A binder at this site on a WGR domain-containing protein from Streptosporangiaceae has to cover nonpolar and charged groups at once. A helix, several strands and adjoining loops present hydrophobic side chains among arginines and glutamates, and any polar group buried along with them needs a partner to replace the water it loses.

Target sequence: MVRAIGWELHYRDASANSNKVYRVIVTHRLLITNYAKYGALGQFQFQALPSLAQVRDRAVRITTEKERKGYRASRPVTEFEIALDDYSEVCDGDQGVQRHVRQRILDNLLAAAPELTHD

Starting nanobody sequence: EVQLVESGGGLVQAGGSLRLSCAASGSTVSTNFVGWYRQAPGKQRVVVASITPGGSPGYSNSVKGRFTISRDNAKNTVYLQMNSLKPEDTAVYYCWLLDELFNRYWGQGTQVTVSS

A model of the two together, with the target as the first chain:
Amino acid sequence: MVRAIGWELHYRDASANSNKVYRVIVTHRLLITNYAKYGALGQFQFQALPSLAQVRDRAVRITTEKERKGYRASRPVTEFEIALDDYSEVCDGDQGVQRHVRQRILDNLLAAAPELTHD
Amino acid sequence: EVQLVESGGGLVQAGGSLRLSCAASGSTVSTNFVGWYRQAPGKQRVVVASITPGGSPGYSNSVKGRFTISRDNAKNTVYLQMNSLKPEDTAVYYCWLLDELFNRYWGQGTQVTVSS
Repeated sequence: MVRAIGWELHYRDASANSNKVYRVIVTHRLLITNYAKYGALGQFQFQALPSLAQVRDRAVRITTEKERKGYRASRPVTEFEIALDDYSEVCDGDQGVQRHVRQRILDNLLAAAPELTHD
Repeated sequence: EVQLVESGGGLVQAGGSLRLSCAASGSTVSTNFVGWYRQAPGKQRVVVASITPGGSPGYSNSVKGRFTISRDNAKNTVYLQMNSLKPEDTAVYYCWLLDELFNRYWGQGTQVTVSS
């Protein structure tokens, strides 16, 4: 199992029928981001960076930018695990990560972090 | 060494208020993820509120509208203002922080007891 830290931001504008989430997941040197309509698997990006410090800095910068655009935290920052085989596929995949691997990563984050509501 | 020290817990009547404090040392609350968890007897520890480094607060549905998380960066302290307390809020409340290397830290907890 590989340790991961993840959190979720939510943007909702009922007048525009907009209800979307942005998730940030940090591993040792891999930054995973997920953008989705609420309840959907959505789109993933996987970025390897030279160090944990750079992953953290990028993750925090992305989070701050989304907050400036009106996203608010919808799940707390929490620790979860990614199966070693799934992590290896993410690190080795140059044709993209298979859908079931993406779904398992998301499921593990959501199971670990109960949904919050912004005030 | 990172240390988190909670204070402000106690016994309070339903409908009352308490303010919890978490003084941090060895790490900075203004640049890190911080928050509050609680653990009721026989239950697992669950999140009640959090703040991102950008200052965005989040609240569990059970406390929304009654609790307010805040931080004082000059004092390196996180607060939880708890209003309209209910017996269901009875728990040990824990401060938590993730540092620059994503190491997780917990305080020792402070007991909150709400009597009917």

Residues are numbered sequentially along each chain, without an antibody numbering scheme. All structures, and all judgments of whether binding rises, falls or holds, come from computation rather than measurement. Each trial makes one mutation in the template, the best design so far.

## Trial 1: position 52

The mutation is tryptophan in place of Thr52, a CDR2 residue that hydrogen-bonds to the target's Glu67. The variant is predicted to bind about as strongly, and the template stays. Tryptophan keeps that bond and packs against target Trp7, Leu9, Thr63, Glu67 and Ala73. However, the pose shifts, gaining contacts at binder Ser50 and losing others at Val47, Ser56 and Pro57, so the changes may cancel.

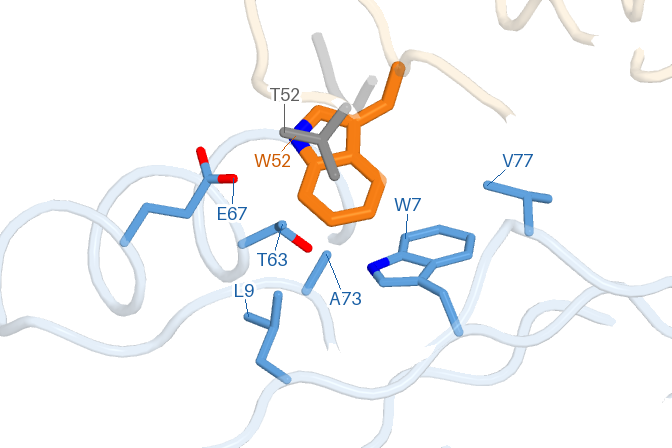
Tryptophan (orange) in place of Thr52 (gray), with target residues in blue, including Trp7, Leu9 and Glu67. Only one of the repeated predictions is pictured each time, with dashes for its possible hydrogen bonds; the text goes by what most predictions agree on, which may be fewer bonds.

## Trial 2: position 54

Histidine in place of Gly54 adds a side chain where CDR2 only grazes the target's helical Thr64 and Glu67. This is expected to be detrimental to binding. The ring packs on both, but binder Ser56 stops packing on Glu67 and binder Leu101 leaves target Leu52, suggesting that the bulk displaces the nanobody.

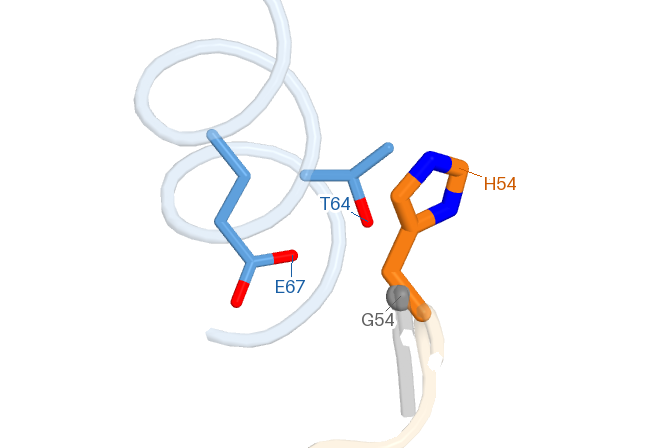
Histidine in place of Gly54, with target Thr64 and Glu67.

## Trial 3: position 58

Next comes tyrosine in place of Gly58, a CDR2 residue that hardly reaches target Ala73, Leu116 and Thr117. The predicted hold on the target is firmer, and this variant becomes the template. The ring lies along the target loop formed by Ala73, Ser74, Arg75 and Pro76. That packing apparently outweighs the loss of backbone hydrogen bonds from binder Pro57 and Tyr59 to target His118 and Thr117.

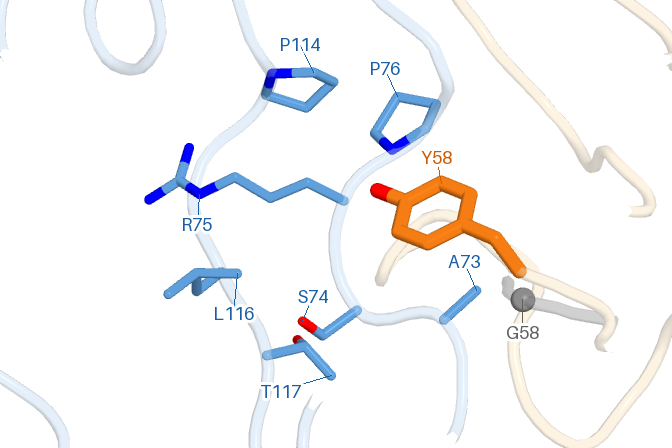
Tyrosine in place of Gly58, with target Ala73, Ser74, Arg75 and Pro76.

## Trial 4: position 54

Glutamate in place of Gly54 puts an acid where glycine skims target Thr64 and Glu67. The modelled interaction is severely undermined. No reliable pose emerges, leaving no contacts to interpret, although both crowding and repulsion from Glu67 are plausible.

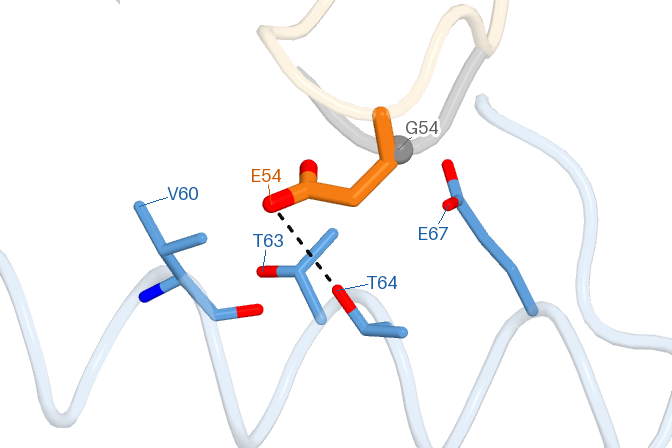
Glutamate in place of Gly54, with target Val60, Thr63, Thr64 and Glu67.

## Trial 5: position 102

The mutation is glutamate in place of Phe102, a CDR3 residue that packs against target Ile5, Val26, Leu52 and Arg56 while its backbone hydrogen-bonds to Arg3. The change is expected to weaken binding. Glutamate retains only Ile5 and Leu52, and forms no salt bridge with either arginine. This largely hydrophobic patch seems to need the ring's broad surface.

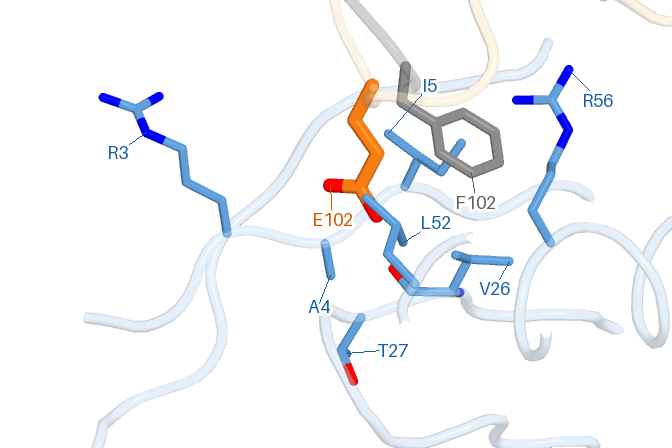
Glutamate in place of Phe102, with target Arg3, Ile5, Val26, Leu52 and Arg56.

## Trial 6: position 102

Leucine in place of Phe102 offers the same target patch a smaller nonpolar group. The computed call is weaker binding than the template's. Leucine keeps the bond to Arg3 and the packing on Ile5 and Leu52, but misses Val26 and Arg56. Hydrophobicity without the ring's reach appears insufficient.

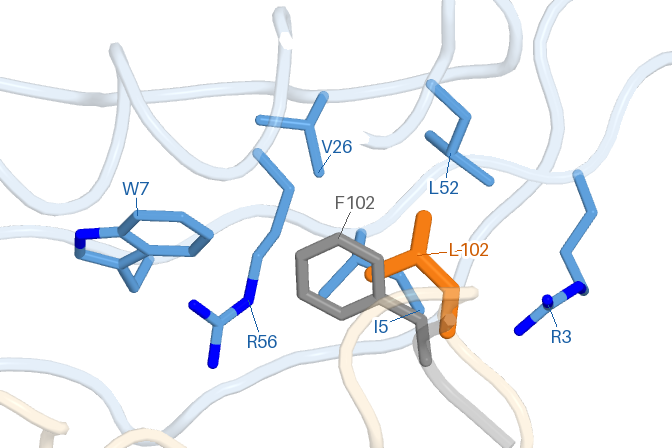
Leucine in place of Phe102, with target Ile5, Val26, Leu52 and Arg56.

## Trial 7: position 52

Histidine in place of Thr52 exchanges a hydrogen-bond partner of target Glu67 for a small polar ring. The variant is predicted to bind less strongly. Histidine packs only on target Thr63 and loses the bond, apparently without the compensation that tryptophan's wider packing could offer.

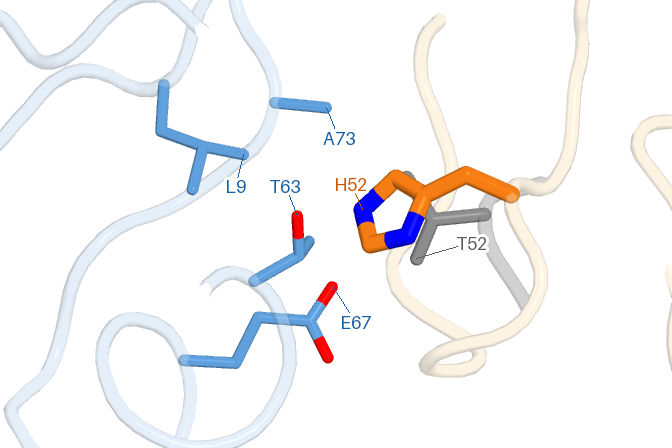
Histidine in place of Thr52, with target Leu9, Thr63, Glu67 and Ala73.

## Trial 8: position 57

Tryptophan in place of Pro57 alters a CDR2 residue that now only brushes target Ala73. The mutation is computed to be unfavorable for binding. Tryptophan finds no lasting contact with the target. Contacts do little to explain the decline, though proline's rigidity may help shape the loop.

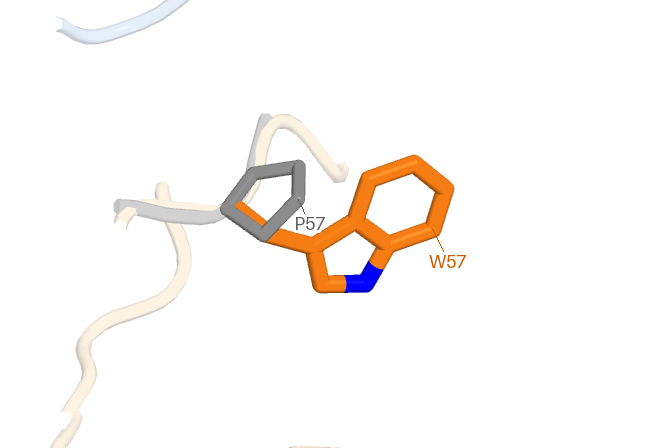
Tryptophan in place of Pro57, with no target residue near enough to be drawn.

## Trial 9: position 58

Arginine in place of Tyr58 changes the side chain lying along target residues Ala73 to Pro76. The predicted hold is far looser, and the complex has no dependable pose. A flexible cation may be a poor substitute for a flat ring, particularly beside the target's Arg75.

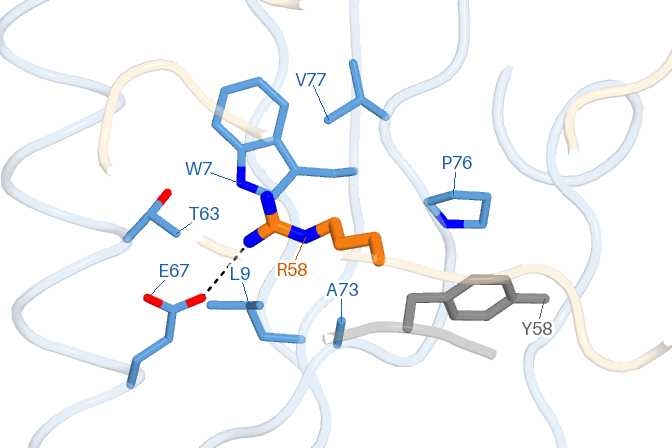
Arginine in place of Tyr58, with target residues including Ala73, Pro76 and Val77.

## Trial 10: position 54

Methionine in place of Gly54 brings a flexible, uncharged chain to the glancing contact with target Thr64 and Glu67. The computed interaction is greatly undermined. Methionine packs on Thr64 alone, which does not explain so large a loss, but the result suggests that charge is not the only difficulty here.

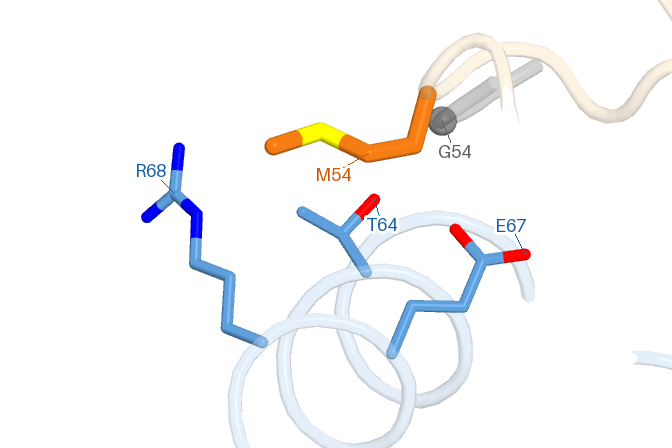
Methionine in place of Gly54, with target Thr64, Glu67 and Arg68.

## Trial 11: position 56

The mutation is arginine in place of Ser56, a CDR2 residue that packs on target Glu67 and hydrogen-bonds to the backbone of Ala73. It is expected to weaken binding. Arginine still packs on Glu67, but gives up the bond and approaches the target's Arg72, where like charges presumably repel.

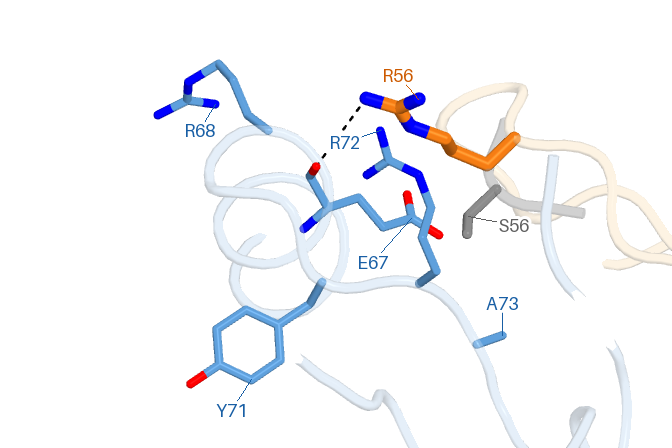
Arginine in place of Ser56, with target Glu67, Arg72 and Ala73.

## Trial 12: position 54

Arginine in place of Gly54 sets a positive charge where glycine lightly touches target Thr64 and Glu67. The prediction is much weaker binding than the template's. Arginine packs on Thr64 without pairing with Glu67. Binder Ser56 loses both its contacts and binder Trp96 leaves target Val77, again consistent with displacement.

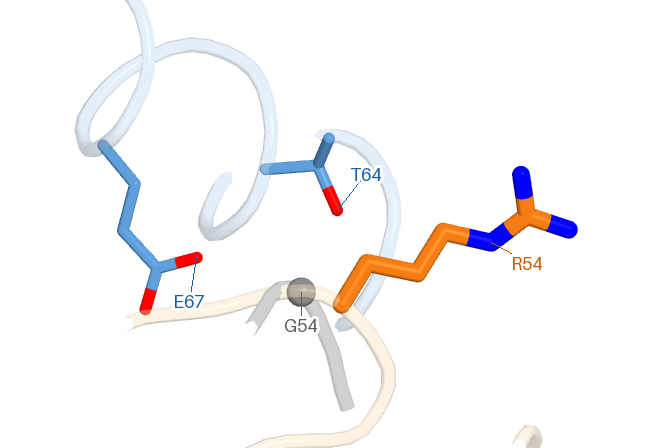
Arginine in place of Gly54, with target Thr64 and Glu67.

## Trial 13: position 54

Valine in place of Gly54 presents a short, branched group to target Thr64 and Glu67. The variant is predicted to bind far less strongly. Valine scarcely meets the helix, and the hydrogen bonds from binder Thr52 and Ser56 disappear. Since every replacement tried here fares worse, the loop may depend on glycine's small size or backbone freedom.

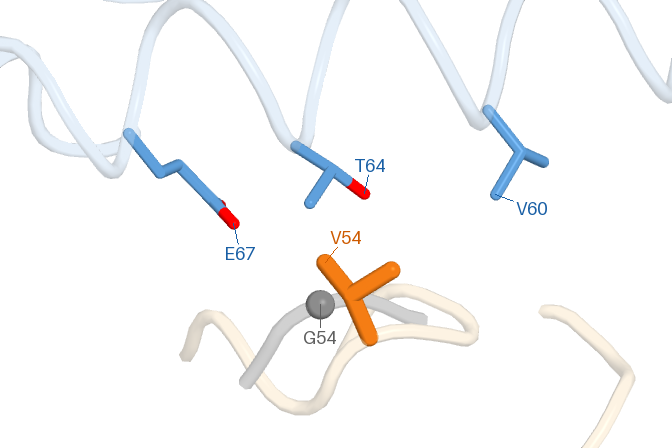
Valine in place of Gly54, with target Val60, Thr64 and Glu67.

## Trial 14: position 52

Tyrosine in place of Thr52 moves the hydroxyl that bonds to target Glu67 onto a longer, aromatic side chain. This is expected to be beneficial for binding, and the variant becomes the template. Tyrosine packs on target Trp7, Glu8, Leu9 and Ala73 and hydrogen-bonds to the backbones of Glu8 and Arg75. Glu67 now bonds to the backbones of binder Gly54 and Ser56, so the gain plausibly comes from adding packing while keeping polar groups paired.

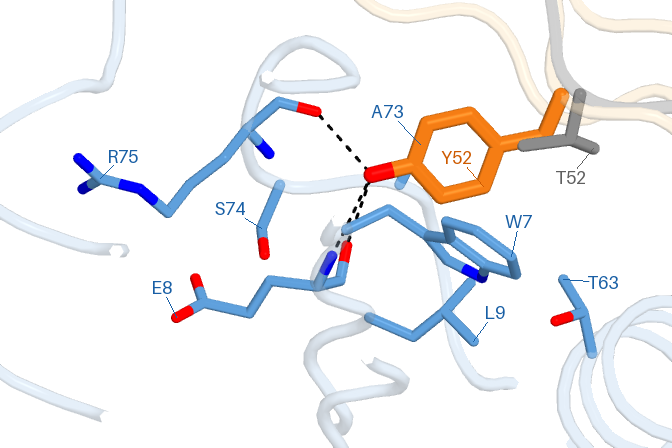
Tyrosine in place of Thr52, with target Trp7, Glu8, Leu9, Ala73 and Arg75.

## Trial 15: position 50

Threonine in place of Ser50 adds a methyl group to a CDR2 residue with no persistent target contact. The modelled hold is firmer, and the mutation joins the template. Threonine only grazes target Pro76 and Val77, too little to account clearly for the gain. Its branched side chain may steady the binder's strand.

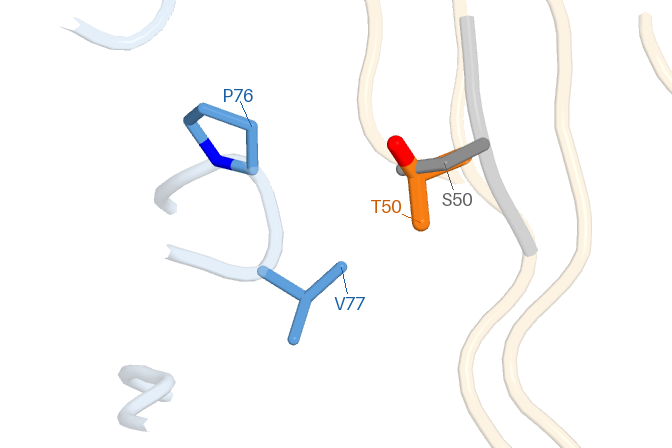
Threonine in place of Ser50, with target Pro76 and Val77.

## Trial 16: position 52

Phenylalanine in place of Tyr52 removes the hydroxyl from a residue that packs on target Trp7, Glu8, Leu9 and Ala73 and bonds to the backbones of Glu8 and Arg75. The predicted interaction is undermined, so tyrosine stays. The ring now packs on Trp7, Thr63, Ala73 and Val77 without those bonds, and binder Gly54, Gly55 and Ser56 lose their backbone bonds to Glu67. The hydroxyl appears to position the ring and, through it, the loop.

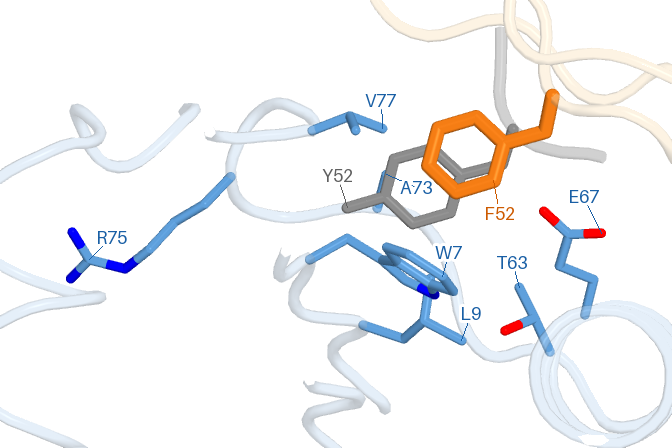
Phenylalanine in place of Tyr52, with target residues including Trp7, Thr63, Ala73 and Val77.

## The resulting design

The best design overall comes from trial 15 and carries threonine in place of Ser50, tyrosine in place of Thr52 and tyrosine in place of Gly58. It is predicted to bind far better than the starting nanobody, with a confidently modelled interface.

Final sequence: EVQLVESGGGLVQAGGSLRLSCAASGSTVSTNFVGWYRQAPGKQRVVVATIYPGGSPYYSNSVKGRFTISRDNAKNTVYLQMNSLKPEDTAVYYCWLLDELFNRYWGQGTQVTVSS

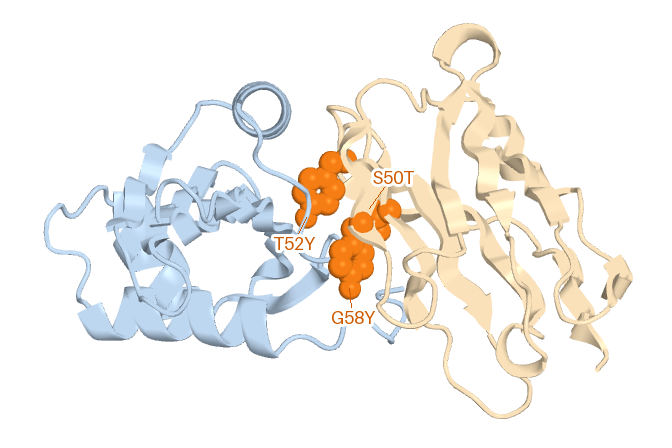
The final complex, with the target in pale blue, the binder in pale orange and the mutated side chains as orange spheres.

The predictions favor aromatic side chains at three binder positions. Tyr52 packs against the target strand from Trp7 to Leu9 and hydrogen-bonds to the target backbone, Tyr58 covers the loop from Ser74 to Pro76, and Phe102 spans Ile5, Trp7, Val26, Leu52 and Arg56. They also favor threonine at 50 and a compact CDR2 loop that keeps Gly54, Ser56 and Pro57, with the backbone of residues 54 to 56 bonding to target Glu67.

Other modelled contacts are untested by mutation. Binder Phe33, Trp96 and Leu98 surround target Val77, binder Thr31 and Asn32 hydrogen-bond to target Arg56, and binder Arg104 forms a salt bridge with target Glu79.

The predictions disfavor a side chain at binder position 54, arginine at 56 or 58, tryptophan at 57, histidine or phenylalanine at 52, and leucine or glutamate at 102. Although the site carries several charges, every charged replacement tried lowers predicted binding, and the models instead reward well-fitted rings and neutral hydrogen-bonding groups.